A glutamine on one of the helices of SdhE, an FAD assembly factor from Gammaproteobacteria, offers a binder a side chain that can both give and accept hydrogen bonds. Around it lie small and hydrophobic helix residues, with an acidic loop nearby. The binder here is a nanobody. All its structures and all effects on binding are computed by a structure prediction model, and none is measured.

The target sequence: MSIRPEPSKLRWRCRRGTKELDTLTERYLDDHYAAASLAEQCAFAQLLELQDPELYKILTREHVPDDALVKSIVEKINQT

The starting nanobody: EVQLVESGGGLVQAGGSLRLSCVASGITSKLGMMAWYRQPPGNERDWVATIVYEFTTYADSVKGRFTVSRDNAKNTLYLQMNSLEPEDTATYYCWDYTRAIWGQGTLVTVSS

Backbone model:
């Protein structure tokens, strides 16, 4: 299934109740999601399914990403 | 050429266990972000689980019963399925996000 995830549904998932995670994930959604490839869009949607501590480690580079899709998302989040 | 091949499916009674494998061939780099999906007979493919690095996440319907793992040396993704229920009957597929490819699927049938 290669359907582009709807931004409005993802925005609901970005509201995790912690200020830092909400800010990081919503910033990607606002600034980068629409221009991203379908593969990256699907990867972002699945990252939002992780538990907060795990997502935090990835997005803040506590766990250094070496997968191309995850690396691209993390780089974009940290640019803005 | 990269291919994903699932195996380990079969017929099992409710309460039983199965371990599925997804072997990636033709890969020269590590497996990245991967997932398991399943397609029940006559239905759409449903997400089951995702693995990224050591982190895993699961659909609510399988939490506590299914475990995803992988062996990077063998380029193999696993799905350990415990406490199987008839509702788990489906063709199970692995998905590689980076390469946007599906495996061929392996059928799991859980009888009551």

Numbering is sequential along each chain and follows no antibody scheme. The glutamine is the target's Q46, and at the start it hydrogen bonds to the nanobody's W47 and T50. Each step mutates the best design so far, the incumbent, and is compared with it.

Step 1 is K30->L + Y97->R. In CDR1, K30 forms a salt bridge with the target's D66, while Y97 in CDR3 rests on the target's C42, A43 and Q46. Predicted affinity decreases relative to the incumbent. The model cannot place the variant reliably, so there are no new contacts to read. Losing the salt bridge could hurt, as could putting a charge against an uncharged patch.

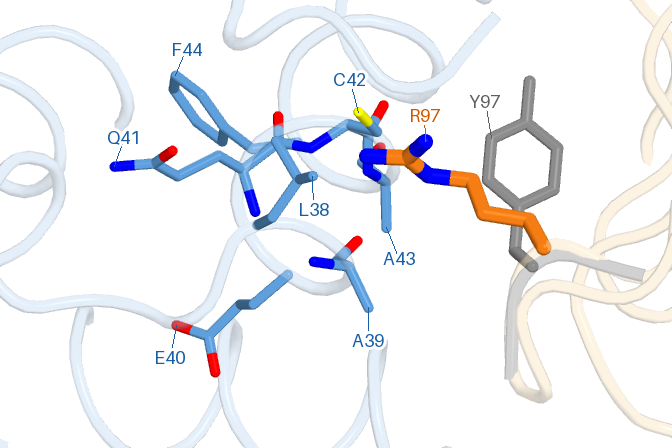
Y97->R, overlaid on the earlier pose near the target's C42 and A43, with the old side chain gray, the new one orange and target residues blue. Each close-up shows one of several predicted models, with close polar atoms joined by dashes; the description keeps to bonds found in a majority of the models.

Step 2 is T50->Y + F55->Y, both in CDR2. T50 hydrogen bonds to the target's Q46, and F55 lies against the target's E54, K57, I58 and H63. The modelled interface binds worse, and no dependable pose emerges. A ring may be too bulky at position 50, though the added hydroxyl at 55 could also be responsible.

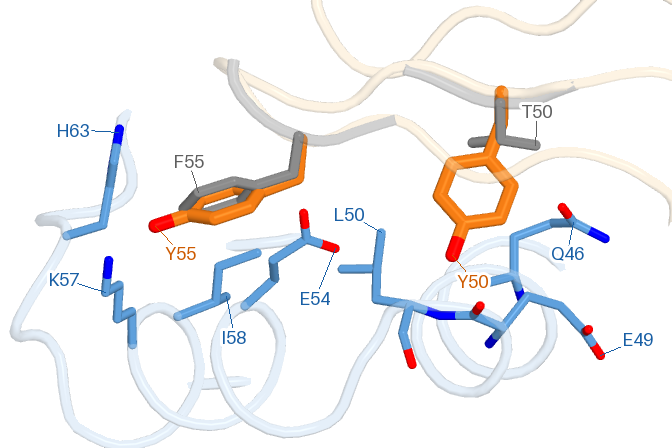
T50->Y + F55->Y, overlaid on the earlier pose near the target's Q46, E54, I58 and H63.

Step 3, A100->T, changes a CDR3 residue with no steady hold on the target. The variant is predicted to bind about equally, and the incumbent stays. Threonine reaches the target's A39, but this small contact apparently adds little.

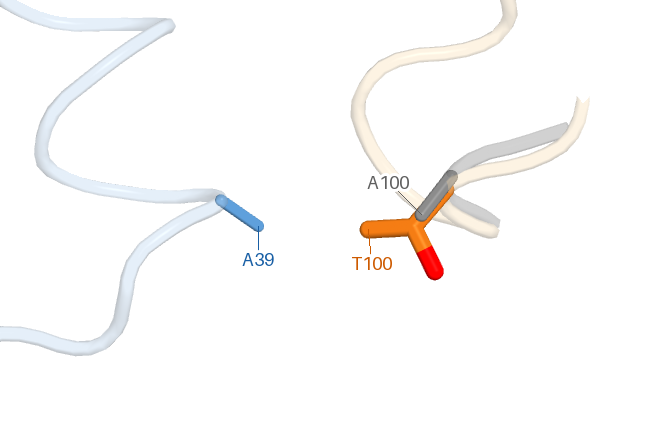
A100->T beside the target's A39.

Step 4, Y58->F, removes the hydroxyl from a CDR2 residue that makes no lasting target contact. It is predicted to be neutral and is not kept. The phenylalanine also stays clear of the target, and the nanobody's F55 slips off the target's K57 at no evident cost.

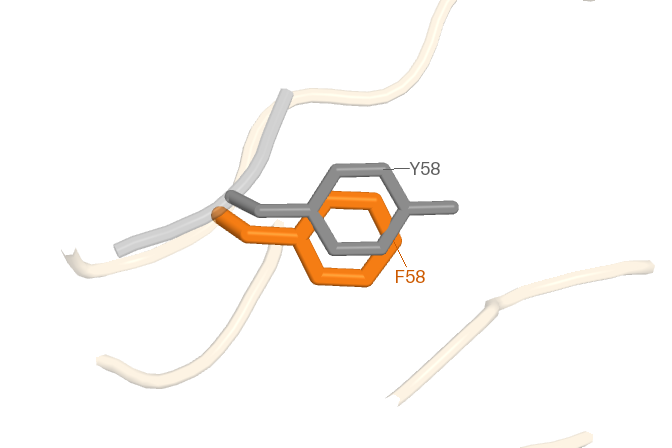
Y58->F, with no target residue close enough to draw.

Step 5 is G32->N + F55->P. G32 in CDR1 just grazes the target's D67, and F55 covers the patch around the target's I58 and H63. Judged against the incumbent, the pair diminishes predicted binding, and the pose is uncertain. Proline removes the aromatic ring and constrains the backbone, while asparagine gives up glycine's flexibility. Either could matter.

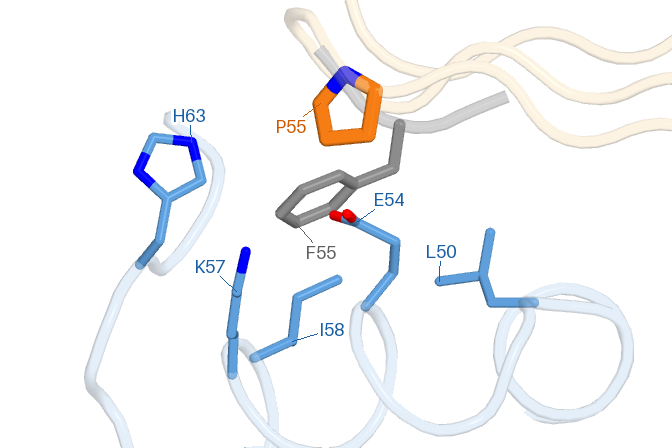
F55->P near the target's E54, K57, I58 and H63.

Step 6, Y97->S, replaces the ring lying on the target's C42, A43 and Q46. The model expects binding to fall. It finds no convincing placement for the variant, perhaps because serine has too little nonpolar surface to cover this part of the helix.

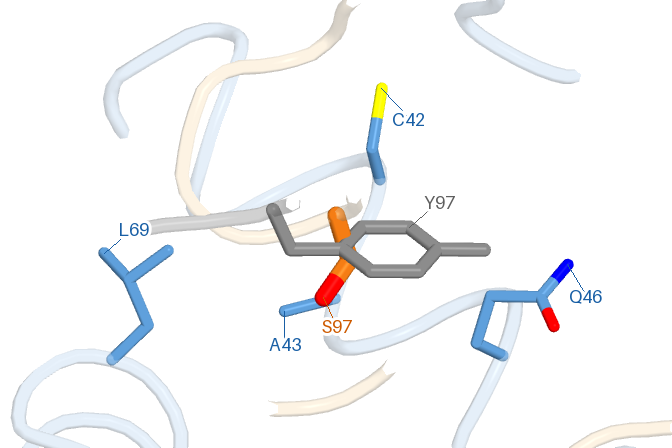
Y97->S near the target's C42, A43 and Q46.

Step 7, Y97->T, changes the same tyrosine over the target's C42, A43 and Q46. Predicted affinity increases greatly, and the variant becomes the incumbent. T97 still packs against C42 and A43, and it adds a hydrogen bond to Q46. The nanobody's framework shifts its contacts too. W47 leaves Q46 and forms a backbone-to-backbone hydrogen bond with the target's M1, while Y37 bonds to Q46 and meets the target's I3.

Threonine differs from serine by just a methyl group. The likely lesson is that this spot suits a compact, branched side chain, with enough carbon to pack and little enough bulk to let the framework settle against the target's N-terminus.

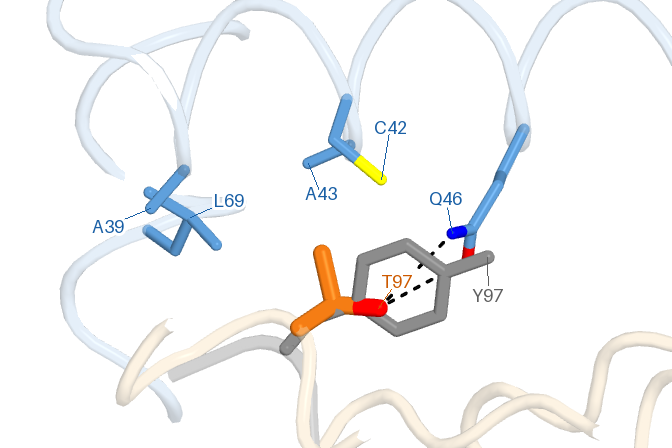
Y97->T with the target's C42, A43 and Q46.

Step 8 applies A100->T to the new incumbent, where the alanine only brushes the target's A39. The modelled interface binds no differently, so the mutation is not kept. Threonine touches both L38 and A39 of the target, which suggests that there is room here but little to gain.

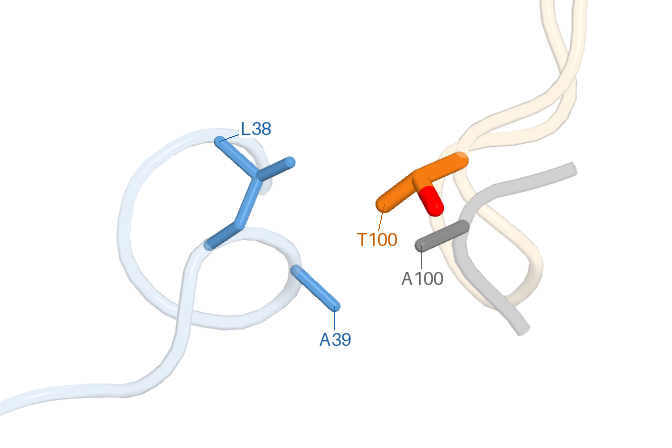
A100->T beside the target's L38 and A39.

Step 9 is M33->F + V52->I. M33 in CDR1 sits on the target's A43, Q46 and L47, and V52 in CDR2 touches the target's L50. The variant is predicted to bind better and takes over as incumbent. F33 keeps the methionine's partners and extends to the target's D67 and V70, while I52 stays on L50. The nanobody's T98 gains a hydrogen bond to D67, as Y53 loses its bond to D67 and Y37 its bond to Q46. A broad ring plausibly fills this largely hydrophobic surface better, but the two mutations share the credit.

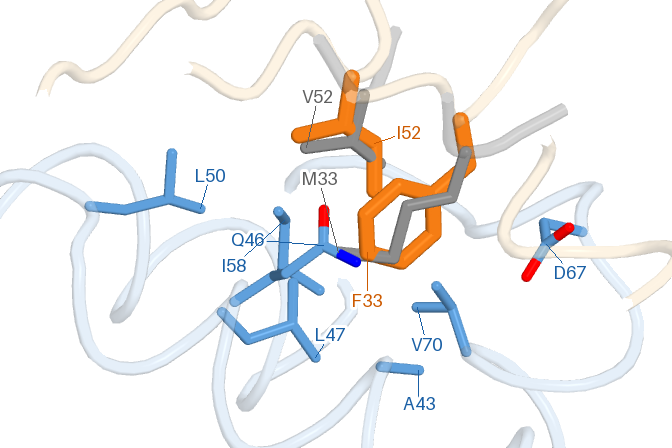
M33->F + V52->I among the target's A43, Q46, L47, L50, D67 and V70.

Step 10 is G32->N + F55->L. G32 now has no steady target contact, while F55 spans the target's L50, E54, I58 and H63. The pair is predicted to be strongly detrimental. N32 finds no partner, and L55 keeps only I58. The nanobody also loses the packing of Y37 on the target's I3 and the backbone bond from W47 to M1. Leucine's smaller footprint may contribute, but the asparagine could be disturbing the fit as well.

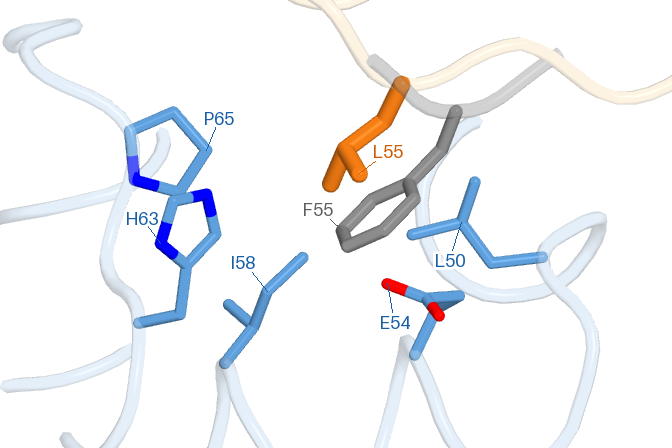
F55->L near the target's L50, E54, I58 and H63.

Step 11 tries Y58->F on this incumbent, where the tyrosine still has no steady target contact. It confers no change in predicted binding and is set aside. Phenylalanine makes no contact either, so the hydroxyl seems irrelevant to the interface.

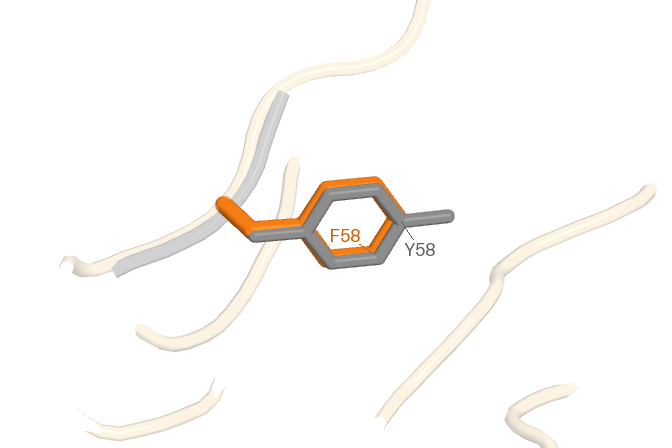
Y58->F, with no target residue near enough to show.

Step 12 is F33->L + F55->N. F33 reaches from the target's A43, Q46 and L47 to D67 and V70, and F55 covers the target's L50, E54, I58 and H63. The model expects binding to fall sharply. L33 touches the target's D67, L69 and V70 but leaves the Q46 helix, and N55 retains only the target's E54. The framework's contacts with M1 and I3 also go. Smaller side chains probably cannot bridge these surfaces as the two rings do, although their separate effects are unknown.

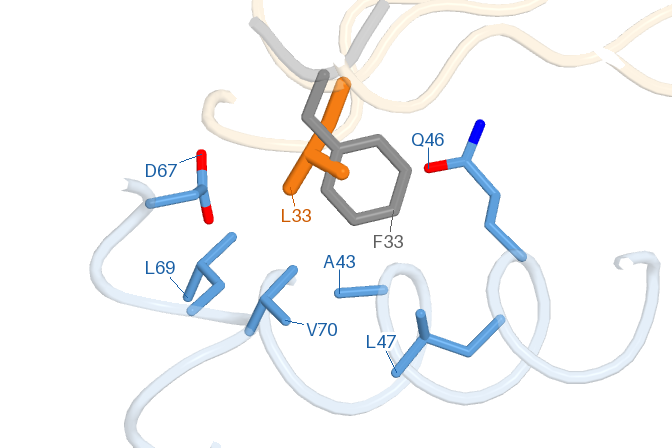
F33->L among the target's A43, Q46, L47, D67, L69 and V70.

Step 13 is F33->T + T97->Q. F33 spans the surface from the target's Q46 helix to V70, and T97 packs on the target's A43 and hydrogen bonds to Q46. Predicted affinity decreases steeply, and the model settles on no trustworthy pose. Threonine may cover too little at 33, and glutamine may be too long and polar at 97.

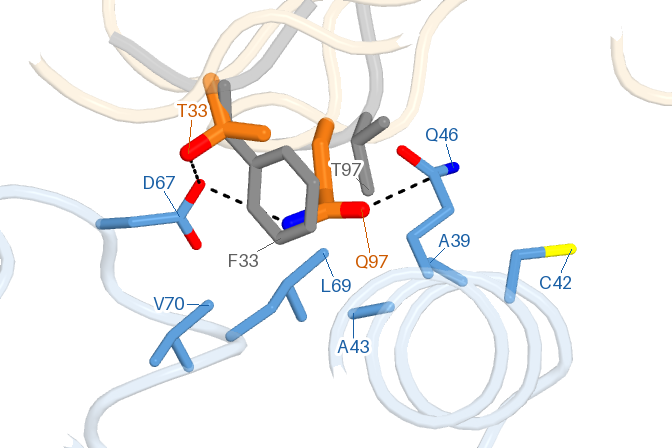
F33->T + T97->Q near the target's C42, A43, Q46, D67 and V70.

Step 14 is Y53->V + A100->T. Y53 in CDR2 lies on the target's I58 and H63 and hydrogen bonds to the backbone of D66, while A100 skims the target's A39. The modelled interface binds better, making this the incumbent. V53 packs on the target's P65, and T100 on L38 and A39. The nanobody's E54 gains packing on the target's H63 and F55 on P65, though I52 and F55 let go of the target's L50.

A smaller residue at 53 may let CDR2 nestle against the target's loop. Since A100->T alone looked neutral earlier, valine is the likelier cause, but it is never tested by itself.

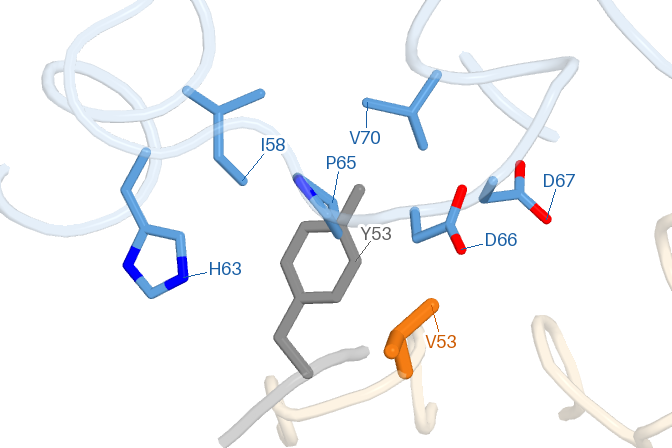
Y53->V near the target's I58, H63, P65 and D66.

Step 15 is G32->N alone, at a glycine with no steady target contact. The variant is predicted to bind far worse. N32 packs against the target's D67 and hydrogen bonds to it, and the nanobody's K30 gains a salt bridge to D66. However, the pose shifts: F33 comes off D67, and the framework loses its packing on the target's I3 and its backbone bond to M1. Glycine probably permits a loop shape or close approach that asparagine prevents, and the new polar contacts do not make up for it.

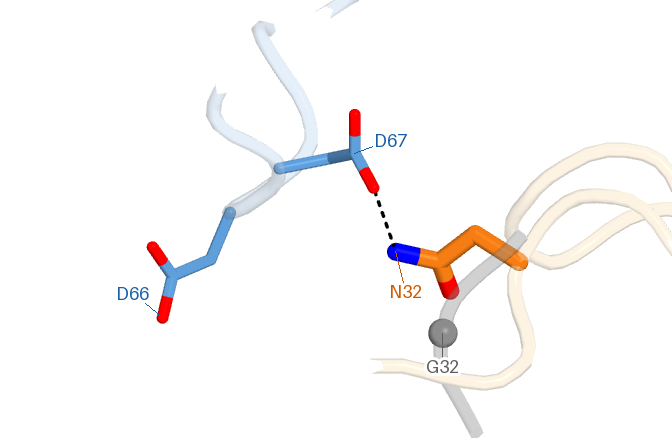
G32->N beside the target's D66 and D67.

Step 16 applies G32->N + F55->L to the same incumbent. G32 has no regular partner, and F55 rests on the target's E54, I58, H63 and P65. The pair is predicted to be detrimental and is dropped. N32 only grazes the target's D66 and D67, L55 holds just I58, and the nanobody's W47 loses the target's M1. Because G32->N alone is already damaging, the decline cannot be pinned on leucine.

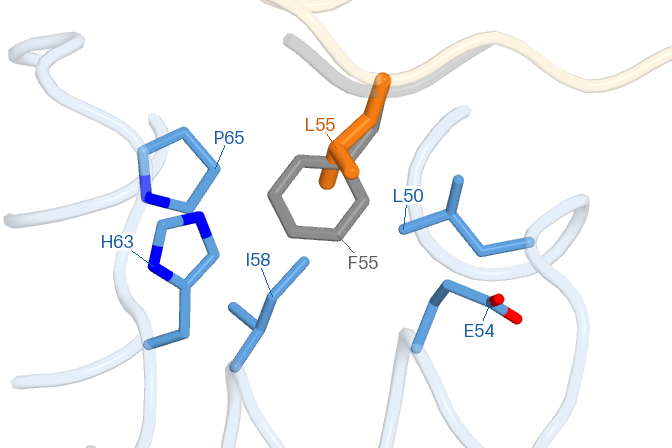
F55->L near the target's E54, I58, H63 and P65.

Step 17 is A35->F + T100->M. A35 in CDR1 makes glancing contact with the target's Q46, and T100 sits on the target's L38 and A39. Judged against the incumbent, the pair greatly diminishes predicted binding, and no reliable pose is found. A ring at 35 may crowd Q46, though the longer methionine could also be at fault.

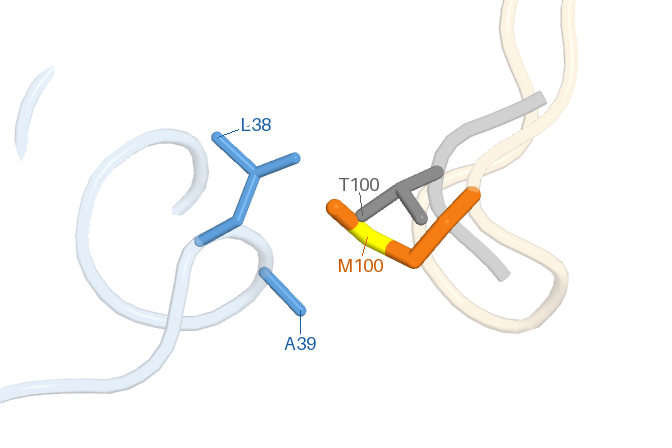
T100->M, overlaid on the earlier pose beside the target's L38 and A39.

The best design is the one from step 14, carrying M33->F + V52->I + Y53->V + Y97->T + A100->T. Its interface is modelled with confidence, and it is predicted to bind far better than the starting nanobody.

Its sequence: EVQLVESGGGLVQAGGSLRLSCVASGITSKLGFMAWYRQPPGNERDWVATIIVEFTTYADSVKGRFTVSRDNAKNTLYLQMNSLEPEDTATYYCWDTTRTIWGQGTLVTVSS

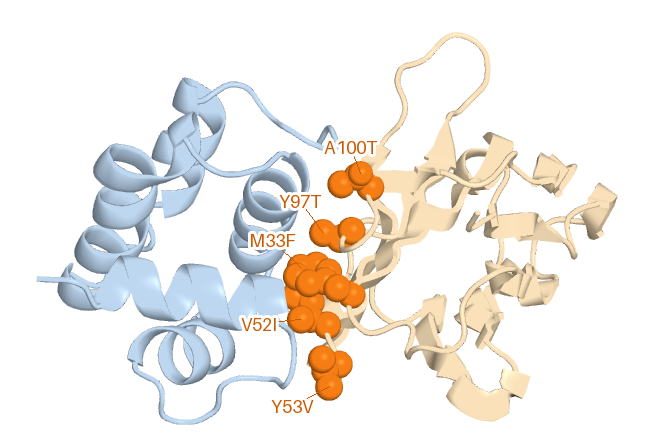
The whole final complex, with the target pale blue, the nanobody pale orange and the side chains that differ from the start as orange spheres.

On the target's Q46 helix, the predictions favor a compact, branched threonine at nanobody position 97, packed against C42 and A43. They also favor a broad ring at 33, reaching from that helix to the target's D67 and V70. The nanobody's T50 hydrogen bonds to Q46, and its T57 to the backbone of the target's E49.

Toward the target's I58, H63 and P65, the favored arrangement is a small hydrophobic residue at 53, a hydrogen-bonding glutamate at 54 and phenylalanine at 55, though none of these is tested alone. The nanobody's Y37, D46, W47, W95 and W102 hold the target's N-terminus, and losing part of that hold repeatedly accompanies weaker predicted binding. Positions 58 and 100 tolerate the conservative changes tried.

The clearest things to avoid are asparagine in place of G32 and serine or tyrosine at 97. Paired mutations also caution against bulky rings at 35 and 50, long polar side chains at 97 and smaller ones at 33. Overall, the predictions favor side chains that keep the whole nanobody seated over those that add a local hydrogen bond at the expense of that fit.